Fitting a nanobody to a nucleoid-associated protein

One aspartate stands out at this site, the only acidic side chain on a patch of strands otherwise made of small residues and a lysine. Next to the patch runs a helical stretch crowded with charges. The target is the nucleoid-associated protein CMP61_06125 from a Flavobacteriales bacterium, and the binder is a nanobody. Every structure and binding outcome here comes from a computer prediction, not from an experiment.

Target sequence: MFGDMMGKLQEAQQKMEEVKDKLDAISVVGEAQGVKVVVNGNKVVTAIDIPQMIIDDRDKEQIEDLLLLALNRGLESADKVAQSEGASAMKGMLPNIPGL

Starting nanobody: QVQLVESGGGLVQPGGSLRLSCAASGFTNSIDVMAWFRQAPGKEREGVSWLDILLDKTTYVDSVKDRFTISRHNANNTVYLQMNMLKPEDTAIYYCAAKVGYSRSKKESAYDYWGQGTQVTVSS

In silico complex, binder last:
Amino acid sequence: MFGDMMGKLQEAQQKMEEVKDKLDAISVVGEAQGVKVVVNGNKVVTAIDIPQMIIDDRDKEQIEDLLLLALNRGLESADKVAQSEGASAMKGMLPNIPGL
Amino acid sequence: QVQLVESGGGLVQPGGSLRLSCAASGFTNSIDVMAWFRQAPGKEREGVSWLDILLDKTTYVDSVKDRFTISRHNANNTVYLQMNMLKPEDTAIYYCAAKVGYSRSKKESAYDYWGQGTQVTVSS
Repeated sequence: MFGDMMGKLQEAQQKMEEVKDKLDAISVVGEAQGVKVVVNGNKVVTAIDIPQMIIDDRDKEQIEDLLLLALNRGLESADKVAQSEGASAMKGMLPNIPGL
Repeated sequence: QVQLVESGGGLVQPGGSLRLSCAASGFTNSIDVMAWFRQAPGKEREGVSWLDILLDKTTYVDSVKDRFTISRHNANNTVYLQMNMLKPEDTAIYYCAAKVGYSRSKKESAYDYWGQGTQVTVSS
């Protein structure tokens, strides 16, 4: 019983590390009025894209506010992807039951 | 296993056109960034065109701007390079490349998957 439990814990840890590697390769975009932020599944921000038109308006506070919105939307989306991938990985380790 | 397969190369007269295709298969995640590189005889491999699928942006090296167009059909994993007004200096092996993950680097070293290349020769 103890040895079987240790084996299953080791399998779960390996699976979660595979999920972590997969999440590095998944990207989502958060957006606010054309300002875009790219976030990977491990919540690393990898790009910011501010349309030139917004830069030309020269409104520092608008840029900062739109960037904050885009960032938080991107991070929220990345978190949902991470939760979904983690849940799917743990579900694959359950006994094979139709519909789960 | 991941594969990129180029096609559409050949011999063409100056001023002519070619359309290169790159078919991608074996990827478990969506491809977010793809590019075309080329290597002329005796020269270093250089970037030609970059497609950022995630941000919906295209970029070109200055020497091909307004002559080459990179595109993708959303329904498949095929990227195209339409090459118009071809010149002898466009003669090269053209390579399709893709990344693991997302980055905006245009350098050859940022690309993980490469096709075998397709020869383009522009000669009278």

Residues are numbered sequentially along each chain, without an antibody numbering scheme. At the start, the nanobody's CDR2 loop covers the target's strands: L54 rests against S27 and V29, L55 lies across K36, V38 and D49, and K57 forms a salt bridge with D49, that lone aspartate. From CDR3, Y102 and R104 meet the target's A47. Each step makes one or more swaps in the nanobody and is compared with the baseline, the best design so far.

The first step is L55->Y, and it is expected to reduce affinity sharply. The leucine fits against the target's K36, V38 and D49, while the tyrosine variant has no reliable placement on the target at all. A long, rigid ring is probably too much for a space that suits a compact, greasy side chain.

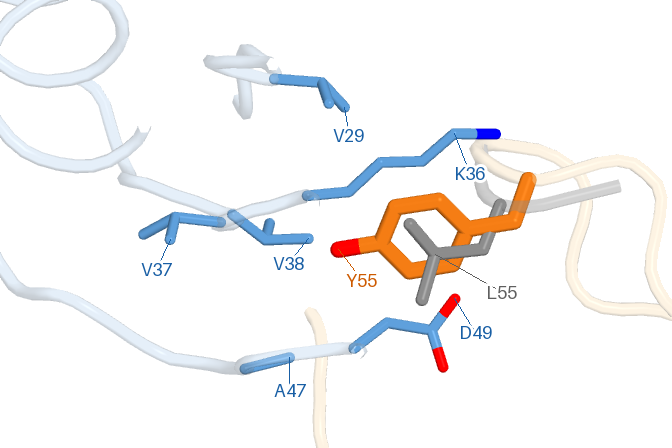
L55->Y laid onto the earlier pose near the target's K36, V38 and D49, with the old side chain gray, the new one orange and target residues blue. The close-ups each come from a single predicted structure, whose polar contacts are dashed; some don't hold up in repeat predictions, and the text doesn't count them.

L55->N + G101->E comes next, for a large predicted loss. Again the model cannot settle on a complex. Asparagine would put a polar amide against the target's V38, and glutamate would bring a negative charge to a CDR3 position that skims the target's D24 and A25. Either could be responsible.

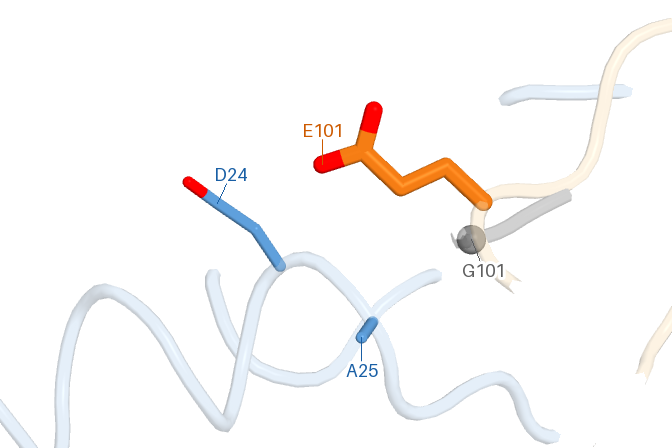
G101->E overlaid on the earlier pose, with the target's D24 and A25.

With N29->Y + L55->Y, the nanobody is expected to be a much weaker binder. N29, in CDR1, only grazes the target's K22, A25 and I26, and the variant yields no dependable pose. Tyrosine at 55 already does this on its own, so we learn little about position 29.

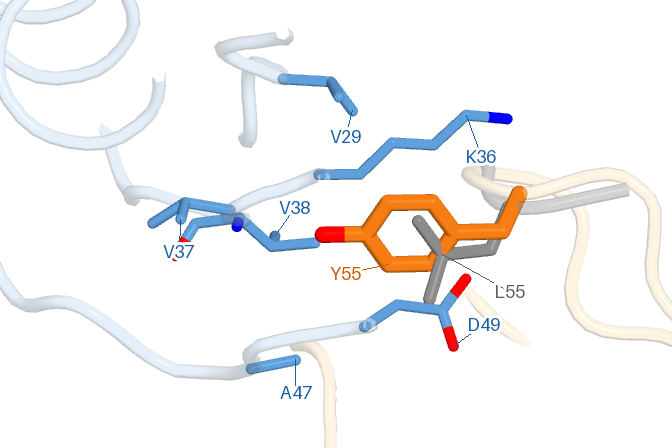
L55->Y set onto the earlier pose among the target's V29, K36, V38 and D49.

D32->S + K57->T + D112->N is predicted to weaken binding. The binder's D32 has only a faint contact with the target's A25 and S27, and D112 has no lasting one. Threonine cannot replace K57's salt bridge to the target's D49, which makes that swap the natural suspect, but the variant's pose is too uncertain to confirm it.

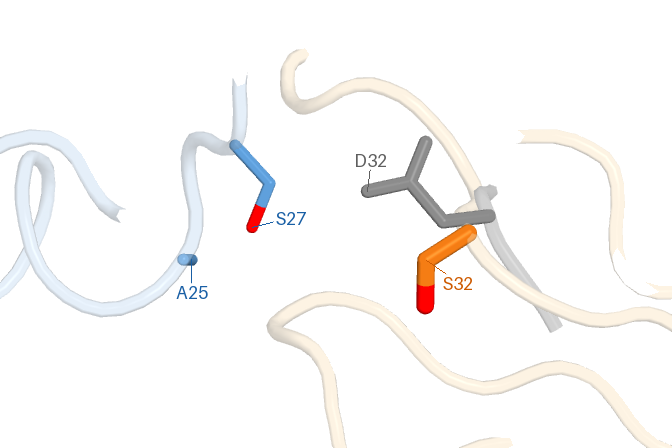
D32->S beside the target's A25 and S27.

G101->Y, on its own, is expected to enhance affinity. Glycine has no side chain and hardly reaches the target's D24 and A25, whereas tyrosine lies against both. Alanine's small methyl group leaves room on a helix surface, and the flat ring plausibly benefits by covering it. Y101 joins the baseline.

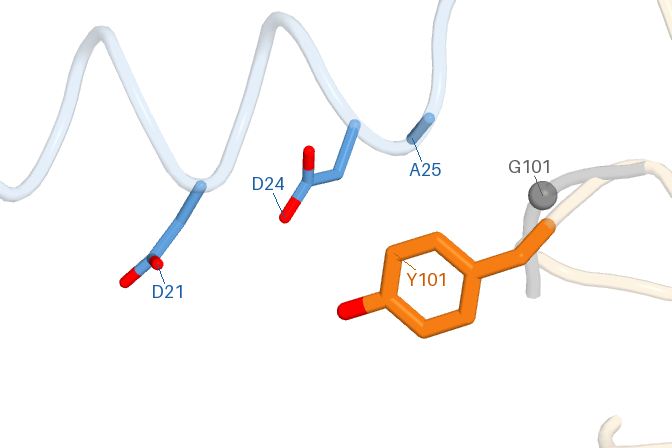
G101->Y with the target's D21, D24 and A25.

For N29->Y, the prediction is essentially unchanged. The ring makes firmer contact with the target's K22 and I26 than asparagine does, though it no longer touches A25. More contact does not automatically make a better design, and the baseline keeps N29.

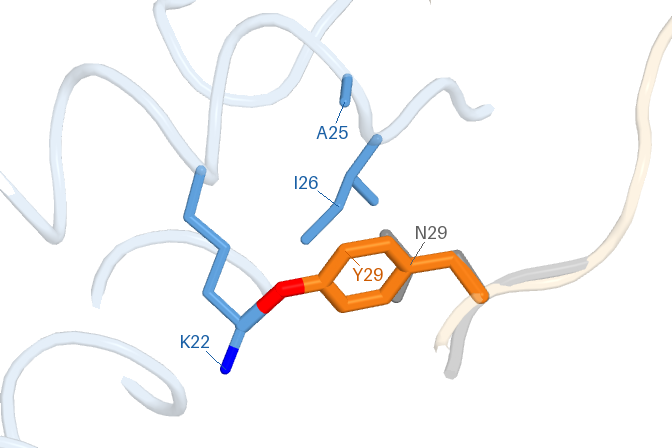
N29->Y next to the target's K22, A25 and I26.

The next step is I53->L + Y101->G + K106->L, and the predicted effect is negative. Positions 53 and 106 make no consistent contact with the target before or after. Returning to glycine at 101 gives up the ring's cover over the target's D24 and A25, which is the likeliest explanation.

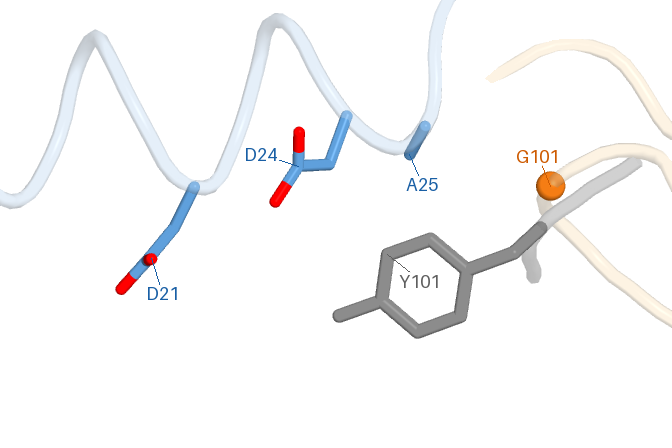
Y101->G by the target's D21, D24 and A25.

Y101->D is also expected to reduce affinity. The aspartate still touches the target's D24, but it loses A25 and sets one negative charge close to another. Repulsion and the smaller covered area probably both count against it, and Y101 stays.

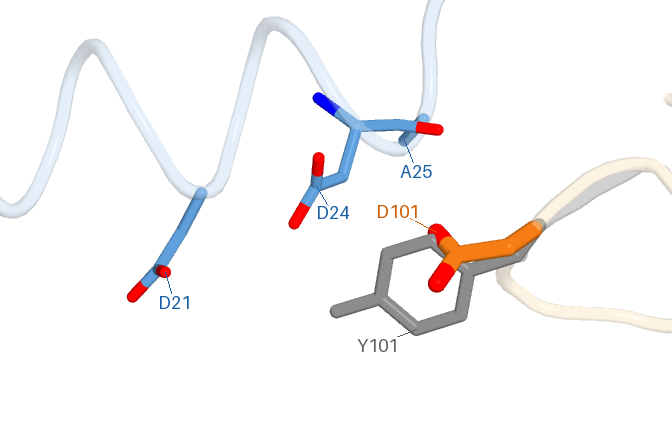
Y101->D facing the target's D21, D24 and A25.

R104->T gives a predicted gain. In CDR3, the arginine leans on the target's A47 and hydrogen bonds to the backbone of I48, while threonine merely brushes A47. The new contacts appear elsewhere: the binder's L55 forms a backbone hydrogen bond with the target's K36, and Y102 reaches the target's T46. Removing a long side chain may let the neighboring loops settle more comfortably. T104 is carried forward.

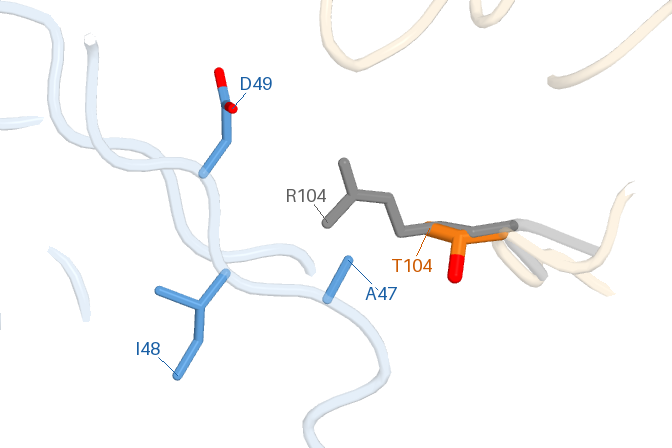
R104->T alongside the target's A47, I48 and D49.

N29->F + L55->R + K57->R is expected to make a weaker binder. Phenylalanine at 29 finds no stable contact, and arginine at 57 preserves the salt bridge with the target's D49. The biggest change is at 55, where arginine touches D49 but gives up V38 and K36, including the backbone hydrogen bond. A positive charge seems a poor trade for leucine's nonpolar fit, although the swaps are not tested separately.

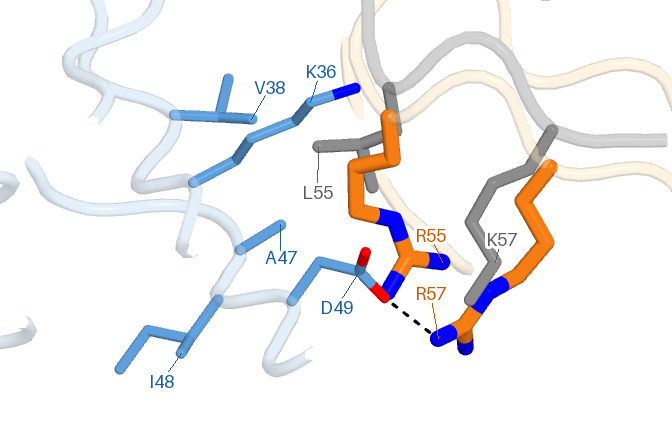
L55->R + K57->R with the target's K36, V38 and D49.

L54->I + L55->V is predicted to weaken binding severely. The two leucines span the target's strands from S27 and V29 across to D49, and without them no trustworthy pose emerges. Both replacements are hydrophobic, but they branch closer to the backbone, and valine is shorter. Shape evidently may matter as much as greasiness here.

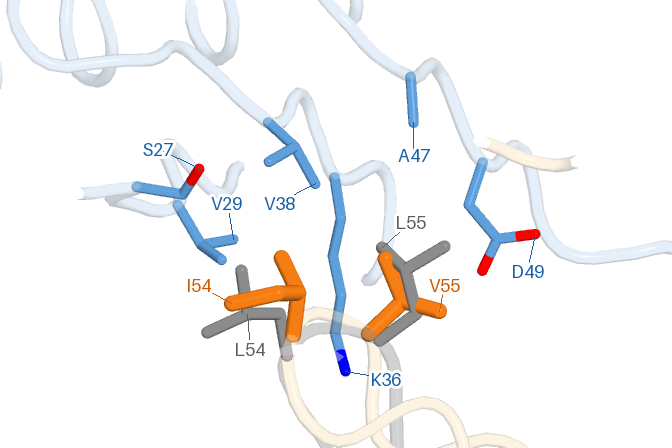
L54->I + L55->V superposed on the earlier pose, near the target's S27, V29, K36, V38 and D49.

Taken alone, L54->I brings a predicted loss, though a milder one than the pair. Isoleucine keeps the target's S27 and trades V29 for V38. The binder's N29 moves against the target's A25, but L55 loses its backbone hydrogen bond to K36, which may be the cost in this setting. The comparison also suggests that valine at 55 deepened the previous loss.

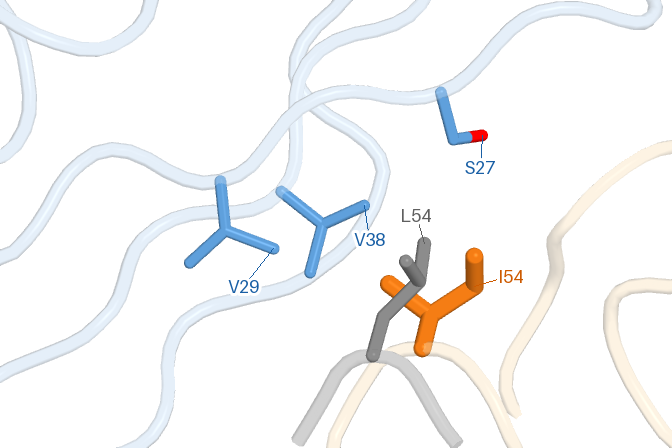
L54->I against the target's S27, V29 and V38.

Then comes N29->Y + L54->I + K107->E, which is expected to enhance affinity. I54 again meets the target's S27 and V38, and L55 again loses its hydrogen bond. The difference shows on the helix, where Y29 now lies against the target's D21, K22 and A25 and hydrogen bonds to D21. Y101 also comes to rest on D21 and hydrogen bonds to it. Tyrosine suits such a surface, offering a ring to cover it and a hydroxyl that can pair with a carboxylate.

Position 107 stays clear of the target as either residue. Since N29->Y was neutral on an earlier baseline and L54->I was unfavorable alone, the gain belongs to the combination, and the share of K107->E is unknown. All three swaps enter the baseline.

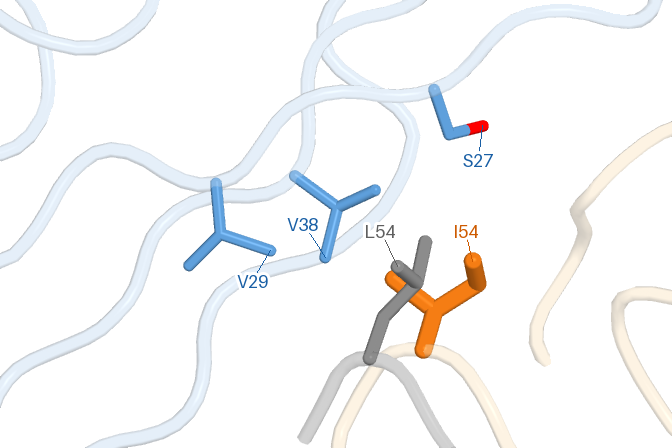
L54->I and the target's S27, V29 and V38.

For D32->S + I53->L, the predicted effect is positive. Serine drops the aspartate's light touch on the target's A25 and S27, and neither residue at 53 holds a contact, so the contacts do not explain the result. Both swaps are kept. Each appeared earlier in an unfavorable set, a reminder that a group's outcome is not a verdict on every member.

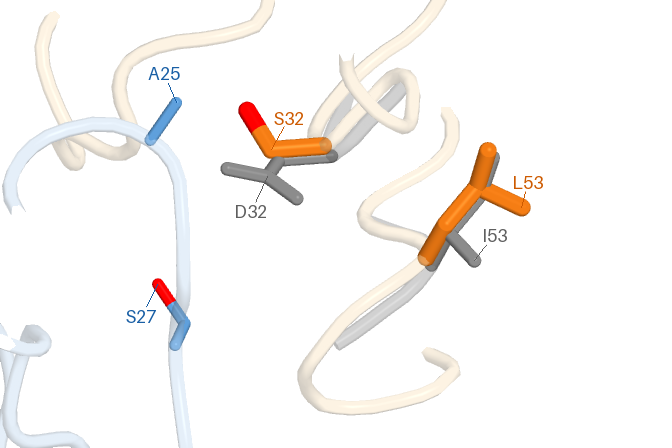
D32->S + I53->L, shown with the target's A25 and S27.

K57->E + Y101->I is expected to reduce affinity by a wide margin. Glutamate turns the salt bridge with the target's D49 into a meeting of like charges. Isoleucine loses the target's D21 and A25 and scarcely reaches D24. The binder's V100 picks up A25, but Y29 loses its hydrogen bond to D21, L55 slips off D49, and Y102 leaves T46. Both the helix side and the strand side suffer, so the blame cannot be divided.

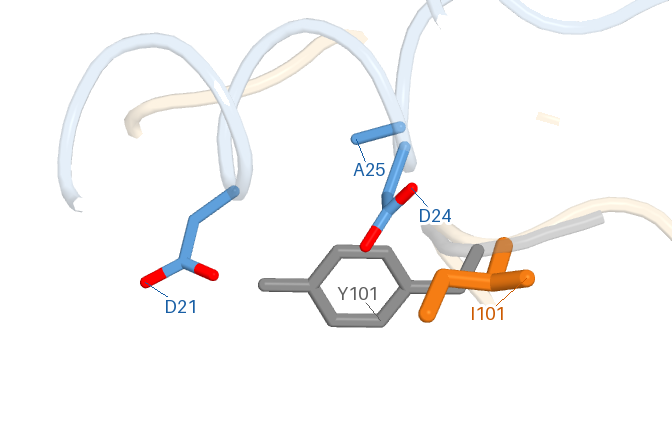
Y101->I near the target's D21, D24 and A25.

Y29->P + K57->R + Y101->G produces a large predicted loss. Proline has no persistent contact and glycine only skims the target's D24 and A25, so nothing replaces the tyrosines' hydrogen bonds to D21. Arginine still pairs with the target's D49, but it also comes close to the positive K36, and the binder's L55 loses D49. Stripping the rings from the helix is probably the main problem.

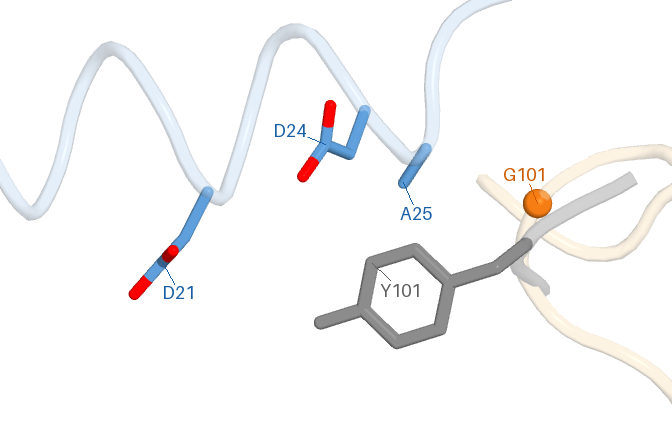
Y101->G drawn with the target's D21, D24 and A25.

With Y101->L + Y102->M, the nanobody is expected to be a far weaker binder. In the baseline, Y101 covers the target's D21, D24 and A25 while Y102 covers V38, T46 and A47, so these neighbors tie the helix to the strands. The variant cannot be placed with any certainty. Leucine and methionine lack both the flat ring and the hydroxyl, which may be why, though Y102 is never changed alone.

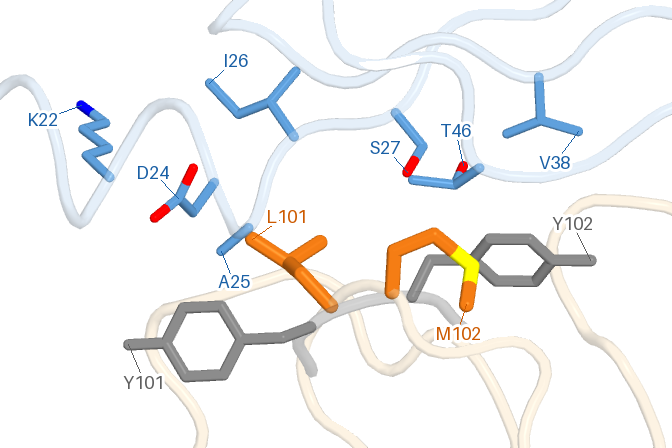
Y101->L + Y102->M laid onto the earlier pose, with the target's D24, A25, V38 and T46.

The best design overall is the baseline reached with D32->S + I53->L. Relative to the start it carries N29->Y + D32->S + I53->L + L54->I + G101->Y + R104->T + K107->E. It is expected to be a much stronger binder than the starting nanobody, and the model is confident about its interface.

Final nanobody: QVQLVESGGGLVQPGGSLRLSCAASGFTYSISVMAWFRQAPGKEREGVSWLDLILDKTTYVDSVKDRFTISRHNANNTVYLQMNMLKPEDTAIYYCAAKVYYSTSKEESAYDYWGQGTQVTVSS

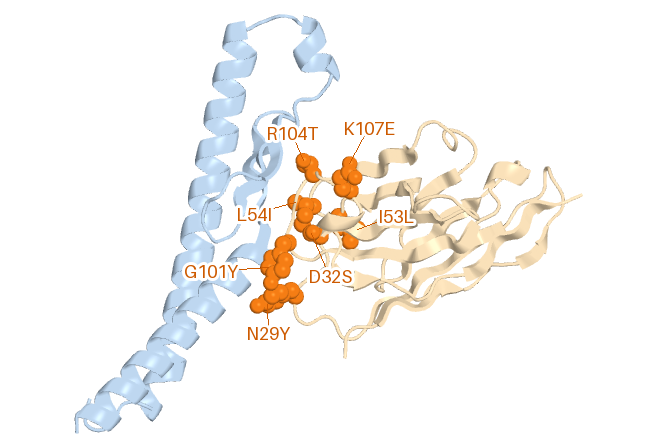
The whole final complex, with the target pale blue, the nanobody pale orange and the side chains that differ from the start as orange spheres.

On this target's helix, the predictions favor tyrosines. The binder's Y101 has the clearest support, covering D24 and A25, and in the final combination both it and Y29 hydrogen bond to the target's D21. On the strands, they favor leucine at 55 over K36, V38 and D49, lysine at 57 opposite D49, and the original Y102 across V38, T46 and A47. Position 54 holds a branched hydrophobic residue against the target's S27, with isoleucine favored only alongside its companion swaps. At 104, a short threonine does better than arginine.

The predictions argue against negative charge at 101 or 57, where it faces the target's D24 or D49, and against giving up the ring at 101. They also favor leaving L55 alone: every design with a larger, smaller, polar or charged residue there is expected to bind more weakly.